How does a binder grip a surface where oily side chains, which favor burial, lie among charged ones, which favor water? That is the problem posed by this site on a CMP/dCMP-type deaminase domain-containing protein from Oikopleura dioica, where strands and neighboring loops present both kinds.

Target sequence: MPPQAAILVRDSPEASEILVDALETVIKNPLGHAALNLVAKAAGMGEYILTGLEVYMYREPCLMCSMALSHSRIKRLFYLKKCGTDGSCGTRESIHTLPALNHRFQVFYGGFEDRRGEKRKAE

Starting nanobody (VHH): QVQLVESGGGLVQAGGSLRLSCAASGITDPPLAMAWYRQDPGKQRALVARILMNGRASYDDSVKGRFTISRDNAKNTVHLQMNSLKPEDTAVYYCNALAFSTLRDYWGQGTQVTVSS

A model of the two together, with the target as the first chain:
């Protein structure tokens, strides 16, 4: 199974800029999930809060990663593969929509391009 | 193995158009991004246009309004429609793909675009 990957994107009228990317490092560190690594790399570059930014992930984030993304105040998450065992942005949980959390964000599954309207709605 | 093959380059008069195409093979999932870069003699490759997995595109300022990048997931191809070409657009153009699962870049061999006045 390929390693988890995440990228941080700033979308503006002029361009969609990739700011940071990260792979999981869970072999060396069990808490080295890609979303956590992404947030840490962004902070090292001066992006301490990710308000208005988008995250693209290879697989659906687990609960820990989903909460980290919510805490970072992201605007949107895109992921390619659902995660049936612990996916928390649409599969097992939908933390991105919970009214009790301080932040909600849009989530898109499999959305590389509009294939005649088959792109999923926000989950 | 991932392999990128460019086509569509050539010689064209200023004001003309070309359409570059790049076919990707050996990939298991769609790339996170595909892009076109240009290289001038003695310089590093420079990004011309990029398209992300969700279809969002970005362009170098010098080509905005003249070039359009698109991708076709059914054929695993990326295209660059180059309109209103100028002599300064003359360069070798390279296809690039950023593999989602590895975050590795893959490159084609390049195609020459030459714009004469």
């Amino acid at each position: 199974m390929p390693p988890q990957a995440a990228i941080l994107v700033r979308d503006s009228p002029e361009a969609s800029e990739i700011l940071v990317d990260a792979l999981e490092t869970v072999i060396k560190n069990p808490l080295g999930h890609a979303a956590l690594n992404l947030v840490a790399k962004a902070a090292g570059m001066g992006e301490y809060i990710l308000t208005g930014l988008e995250v693209y992930m290879y697989r659906e984030p687990c609960l820990m990663c989903s909460m980290a993304l919510s805490h970072s105040r992201i605007k949107r998450l895109f992921y390619l593969k659902k995660c049936g065992t612990d996916g928390s942005c649409g599969t097992r949980e939908s933390i991105h929509t919970l009214p009790a959390l301080n932040h909600r964000f849009q989530v898109f599954y499999g959305g590389f391009e509009d294939r005649r309207g088959e792109k999923r709605k926000a989950e | 193995q991932v392999q990128l093959v460019e086509s569509g380059g050539g010689l064209v008069q200023a004001g003309g158009s070309l359409r570059l195409s790049c076919a990707a093979s050996g990939i298991t999932d769609p790339p996170l991004a595909m892009a076109w870069y240009r290289q001038d003699p003695g310089k590093q490759r420079a990004l011309v246009a990029r398209i992300l997995m969700n279809g969002r595109a970005s362009y170098d300022d010098s080509v905005k309004g003249r070039f359009t990048i698109s991708r076709d997931n059914a054929k695993n191809t990326v295209h660059l429609q180059m309109n209103s070409l100028k002599p300064e657009d003359t360069a070798v153009y390279y296809c690039n793909a950023l593999a989602f699962s590895t975050l590795r870049d893959y490159w084609g061999q390049g195609t020459q675009v030459t714009v004469s006045s």

All structures here are computed, and each change in binding reflects how a structure prediction model rates that mutant's interface, with nothing measured. Residues are numbered sequentially along each chain, not by an antibody scheme. Mutations are always in the binder and are made on the parent sequence, meaning the best design so far.

## Mutant 1

In CDR3, binder F100 rests against target Y56, M57, Y58 and L80. What does F100->L do?

Prediction: The mutation is predicted to be damaging, and the parent sequence stays. Leucine keeps only the contact with target Y58, probably because it spans less of this patch than the flat ring does.

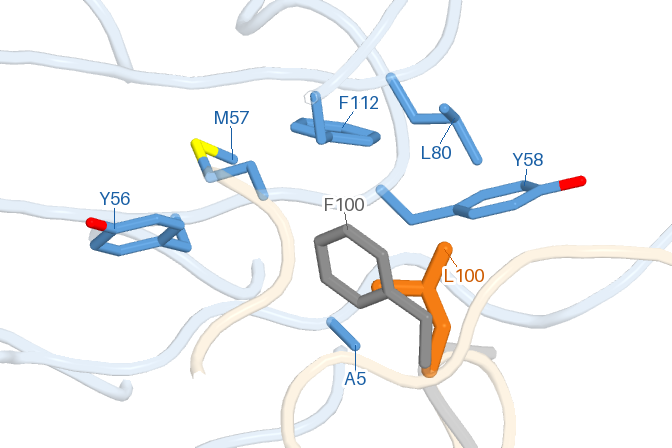
F100->L near target Y56, M57, Y58 and L80, with the old side chain gray, the new one orange and target residues blue. In every panel, a dashed line is a polar contact in that particular model; only those that persist from model to model count as bonds in the text.

## Mutant 2

Binder M53, in CDR2, only grazes target G111, F112 and E113. How does M53->F fare?

Prediction: Predicted affinity rises, and this mutant becomes the parent sequence. F53 settles against target Y56, F78, L80 and G111. A rigid ring likely fills this hydrophobic patch better than flexible methionine, outweighing lost contacts such as that of binder F100 with target Y56.

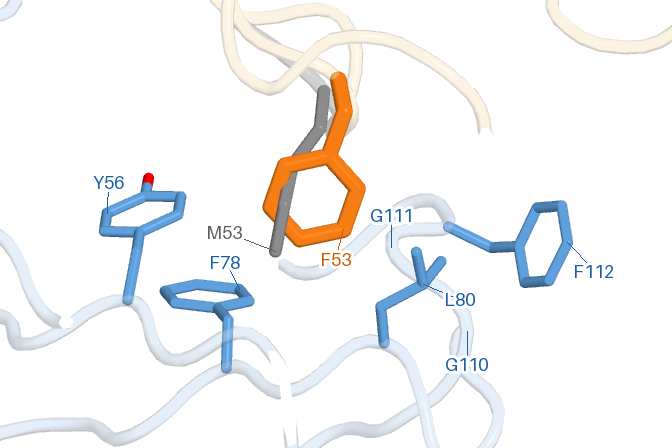
M53->F beside target Y56, F78, L80 and G111.

## Mutant 3

Binder L52 touches target Y56, F53 occupies its hydrophobic patch, and F100 meets target M57, Y58 and L80. What follows from combining L52->F, F53->L and F100->L?

Prediction: This mutant is expected to be a weaker binder and is set aside. F52 reaches target S16 and I18, and L100 adds target I7 and Y56, but L53 loses target Y56 and F78. That lost aromatic packing may be the cost, though no mutation is isolated.

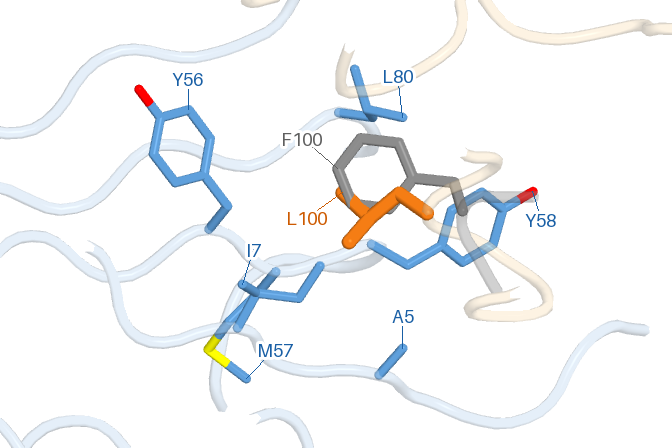
F100->L among target I7, Y56, M57, Y58 and L80.

## Mutant 4

Binder L52 leans on target Y56. What happens when L52->R puts a positive charge there?

Prediction: Predicted affinity falls sharply, so leucine stays. R52 keeps the Y56 contact and forms a salt bridge with target D11, but binder S58 loses target A15, and binder S101 loses target P3 and Y58. The ion pair probably cannot repay the cost of fitting a long, charged side chain into oily surroundings.

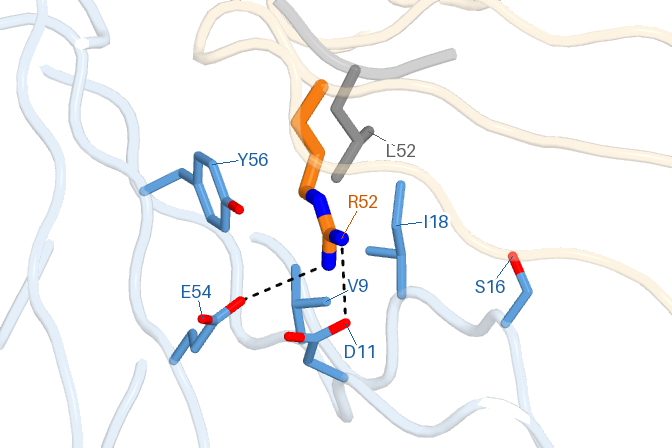
L52->R with target V9, D11, I18 and Y56.

## Mutant 5

Binder F53 lies against target Y56, F78, L80 and G111. How does the interface respond to F53->R?

Prediction: The mutation is predicted to be severely damaging and is dropped. The model no longer places the binder reliably, so new contacts cannot be read. Arginine is costly to strip of water, which presumably makes it a poor match for this patch.

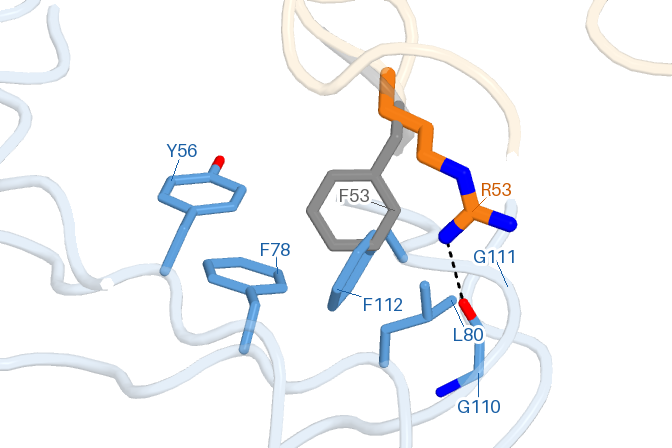
F53->R near target Y56, F78 and L80.

## Mutant 6

In CDR3, binder S101 contacts target P2, P3 and Y58. What is the effect of S101->E?

Prediction: A much weaker binder is expected, and serine remains. E101 retains only target P2. A longer, charged side chain may fit poorly beside prolines and a tyrosine, which offer no opposite charge.

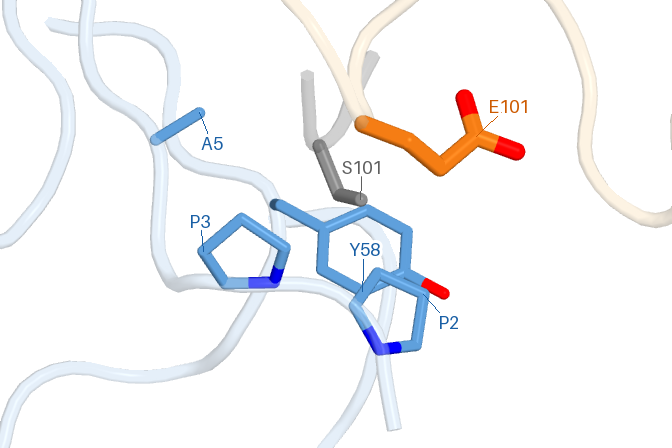
S101->E beside target P2, P3 and Y58.

## Mutant 7

Binder L52 still rests on target Y56. What does a negative charge, L52->E, do here?

Prediction: Predicted affinity falls steeply, leaving the parent sequence unchanged. No dependable binding arrangement emerges. Since both charges fare badly, the likely trouble is burying a charge of either sign.

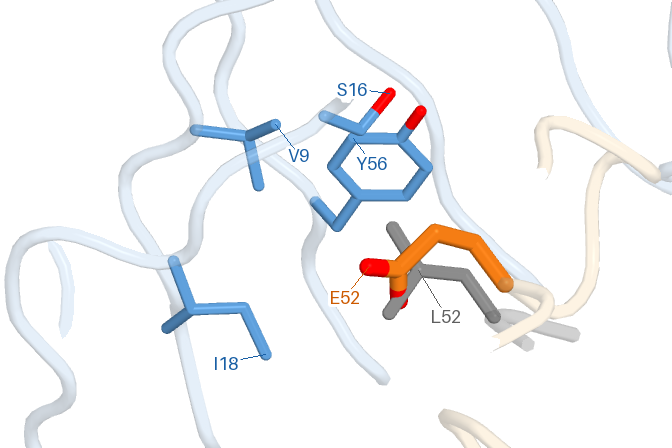
L52->E with target V9, S16, I18 and Y56.

## Mutant 8

Binder P30 skims target L80, L52 contacts target Y56, and T102 brushes target P3 and L23. What comes of P30->I, L52->F and T102->D together?

Prediction: The combination is predicted to be highly advantageous, and all three mutations enter the parent sequence. I30 presses on target L80, F52 spreads across target V9, S16 and Y56, and D102 only grazes target L23. Binder R50 gains a hydrogen bond to the backbone of target S16, while binder R56 replaces N54 in hydrogen bonding to target Y56. Fuller hydrophobic packing plausibly helps, but the credit belongs to the set.

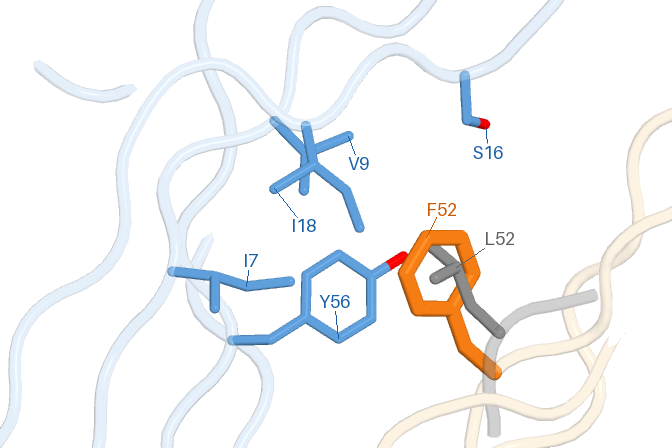
L52->F among target I7, V9, S16, I18 and Y56.

## Mutant 9

Binder R50 hydrogen bonds to target S16 and touches I18. Binder F53 now covers target Y56, F78, Y79, L80 and G110, while G55 skims target F112. How do R50->W, F53->I and G55->V fare?

Prediction: This mutant is expected to be a far weaker binder and is discarded. Its position on the target is uncertain. Losing the arginine's hydrogen bond, the ring at 53 or glycine's backbone freedom could each contribute.

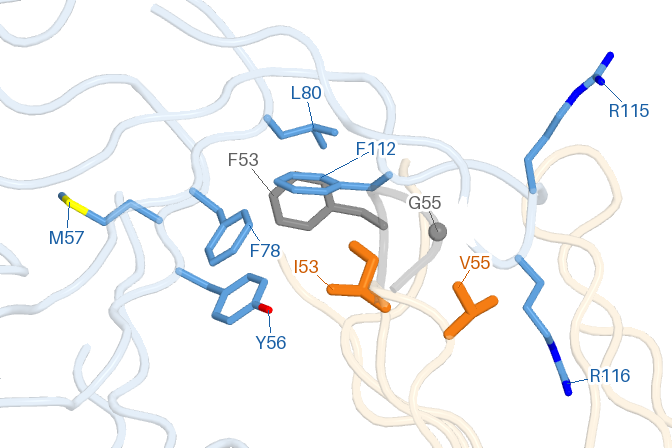
F53->I and G55->V near target Y56, F78, L80 and F112.

## Mutant 10

Binder D29 hydrogen bonds to target Y58 and forms a salt bridge with K81. Binder F52 covers target V9, S16 and Y56, and D102 grazes target L23. What do D29->T, F52->S and D102->R bring?

Prediction: Predicted affinity falls a long way, and none is kept. The modelled complex is too uncertain to interpret. Removing both a charge partner and a large hydrophobic side chain is a plausible cause, though R102 may also matter.

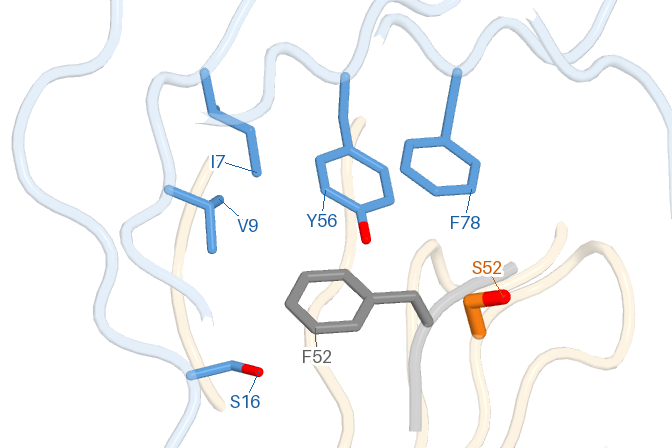
F52->S beside target V9, S16 and Y56.

## Mutant 11

Binder L32 contacts target I7, F53 fills the patch around target F78, and L98 lightly touches target I18. What is the result of L32->V, F53->L and L98->P?

Prediction: Together they are predicted to be very damaging, so the parent sequence stands. The model finds no trustworthy placement. Smaller side chains may leave gaps, and proline may distort the base of CDR3, but these effects cannot be separated.

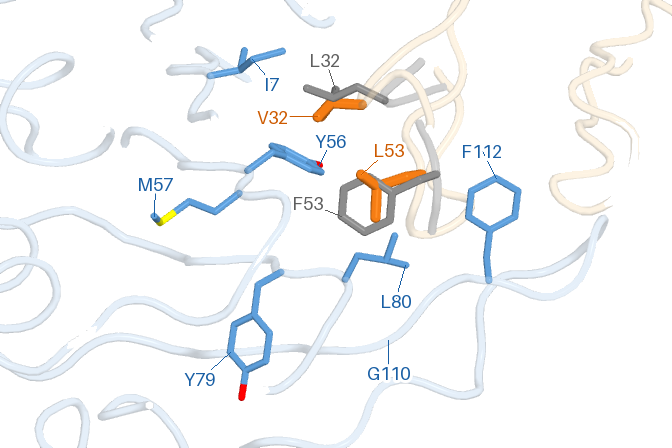
F53->L and L32->V with target I7, Y56, Y79 and L80.

## Mutant 12

Binder F53 sits in the same patch, while G55 and Y59 make only glancing contact with target F112 and E14, respectively. How do F53->L, G55->R and Y59->V affect binding?

Prediction: A far weaker binder is expected, and the mutant is set aside. R55 lies against target F112 and V59 still skims target E14, but L53 gives up the ring's contacts for target G111 alone. The hydrogen bonds from binder R50 and R56 also disappear. Vacating the patch is a likely contributor, although leucine at 53 is not tested alone.

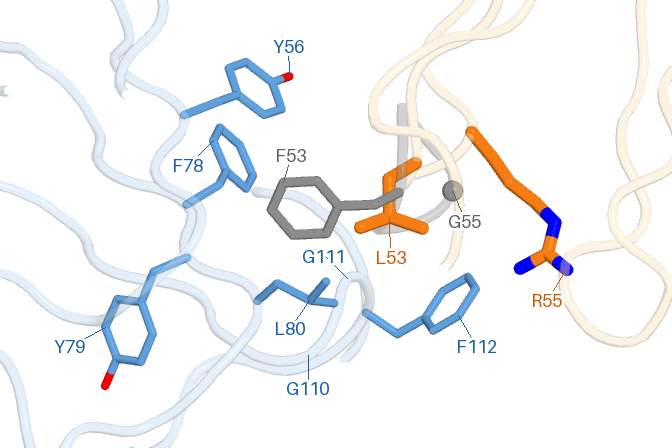
F53->L and G55->R near target Y56, F78, G111 and F112.

## Mutant 13

Binder I30 rests on target L80. Binder N54 hovers at the edge of target Y56, F78 and G110 to F112, and S101 now only brushes target P2, P3 and L23. What happens with I30->P, N54->G and S101->R?

Prediction: Predicted affinity falls greatly, and nothing carries forward. P30 still meets target L80, while G54 and R101 hardly engage the target. Binder R50 and R56 lose their hydrogen bonds, perhaps through a loop shift, but contacts at the mutated positions explain little.

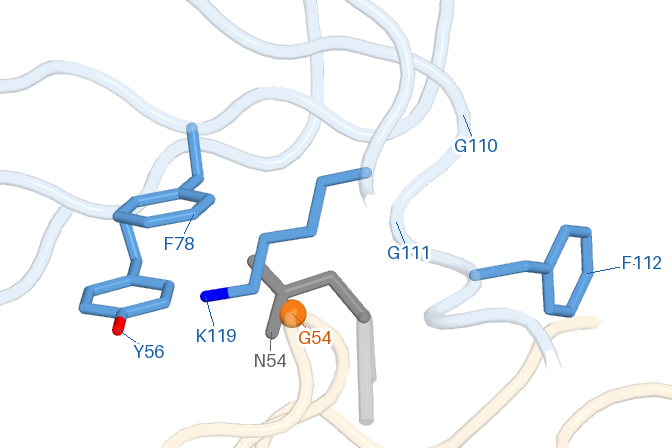
N54->G beside target Y56, F78 and F112.

## Mutant 14

Binder T28 touches target P2, I30 meets target L80, and N54 sits loosely near target Y56 and F78. What do T28->S, I30->P and N54->D do?

Prediction: The set is predicted to be damaging and is not adopted. D54 contacts target Y56 and F78 and forms a salt bridge with target K119, which also lies near the like charge of binder R56. S28 loses steady contact, P30 only skims target L80, and binder R56 loses its hydrogen bond. These costs seem to outweigh the new ion pair.

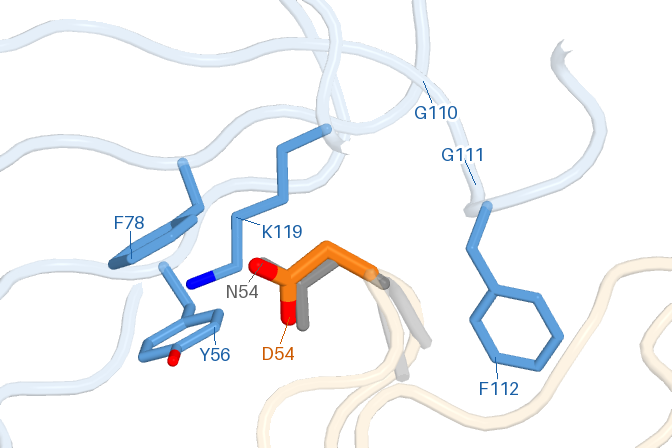
N54->D with target Y56, F78 and K119.

## Mutant 15

Binder D102 scarcely reaches target L23. How does D102->Y change things?

Prediction: Predicted affinity falls, so aspartate stays. Y102 gains contact with target P2 and P3, yet binder R50 and R56 lose their hydrogen bonds, and F53 loses target Y79. Added bulk at the rim may shift the binder at the expense of CDR2.

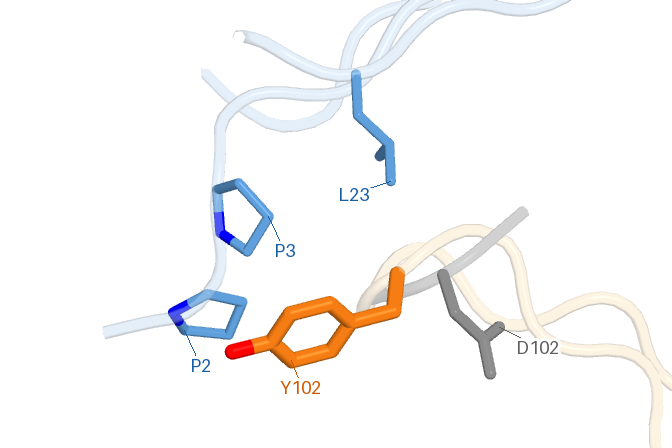
D102->Y near target P2, P3 and L23.

## Mutant 16

Binder F52 lies across target V9, S16 and Y56. What does F52->G do?

Prediction: The mutant is expected to be a much weaker binder, and F52 is retained. Glycine makes no lasting contact, binder R56 loses its hydrogen bond, and binder S58 leaves target A15. The ring probably both fills space and steadies its neighbors.

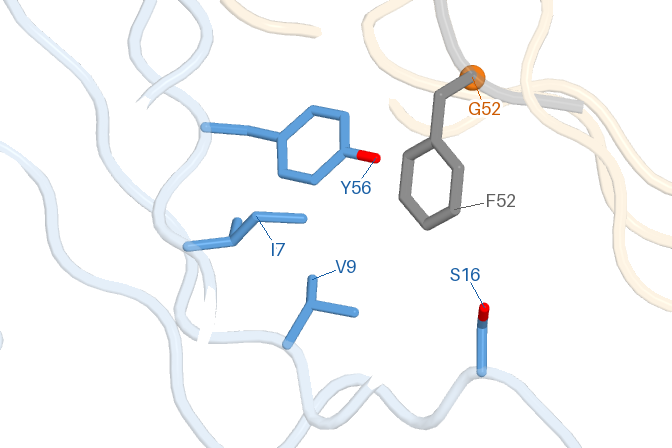
F52->G beside target I7, V9, S16 and Y56.

## What the target wants

The best design is mutant 8, which carries P30->I, L52->F, M53->F and T102->D. Its interface is modelled with confidence, and it is expected to be a far stronger binder than the starting nanobody.

Final sequence: QVQLVESGGGLVQAGGSLRLSCAASGITDIPLAMAWYRQDPGKQRALVARIFFNGRASYDDSVKGRFTISRDNAKNTVHLQMNSLKPEDTAVYYCNALAFSDLRDYWGQGTQVTVSS

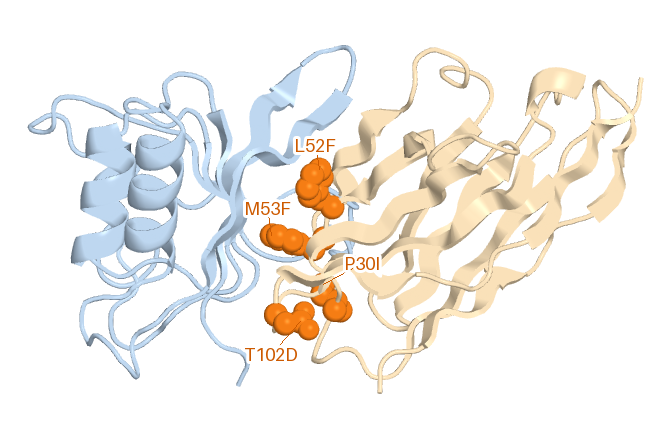
The whole final complex, with the target pale blue, the binder pale orange and side chains that differ from the start as orange spheres.

The predictions favor an aromatic core. Binder F52 and F53 share target Y56, with F52 extending toward target V9 and F53 toward target F78, Y79 and L80. Binder F100 covers target M57, Y58 and L80, where phenylalanine does better than leucine. Aliphatic side chains extend this core: I30 on target L80, L32 on target I7, and the unvaried L103 on target A5 and D21 to L23.

Around the core, the favored design has matched polar partners. Binder D29 pairs with target Y58 and K81, R50 with the backbone of target S16, and R56 with target D11, E54 and Y56, though none of these three is tested alone. At the binder's rim, the predictions prefer small serine at 101 and aspartate over tyrosine at 102.

They disfavor charge or a missing side chain at 52, replacing the ring at 53, and long charged residues at 101. They also suggest that a new salt bridge or rim contact is a poor trade when it disturbs the packing and hydrogen bonds already in place.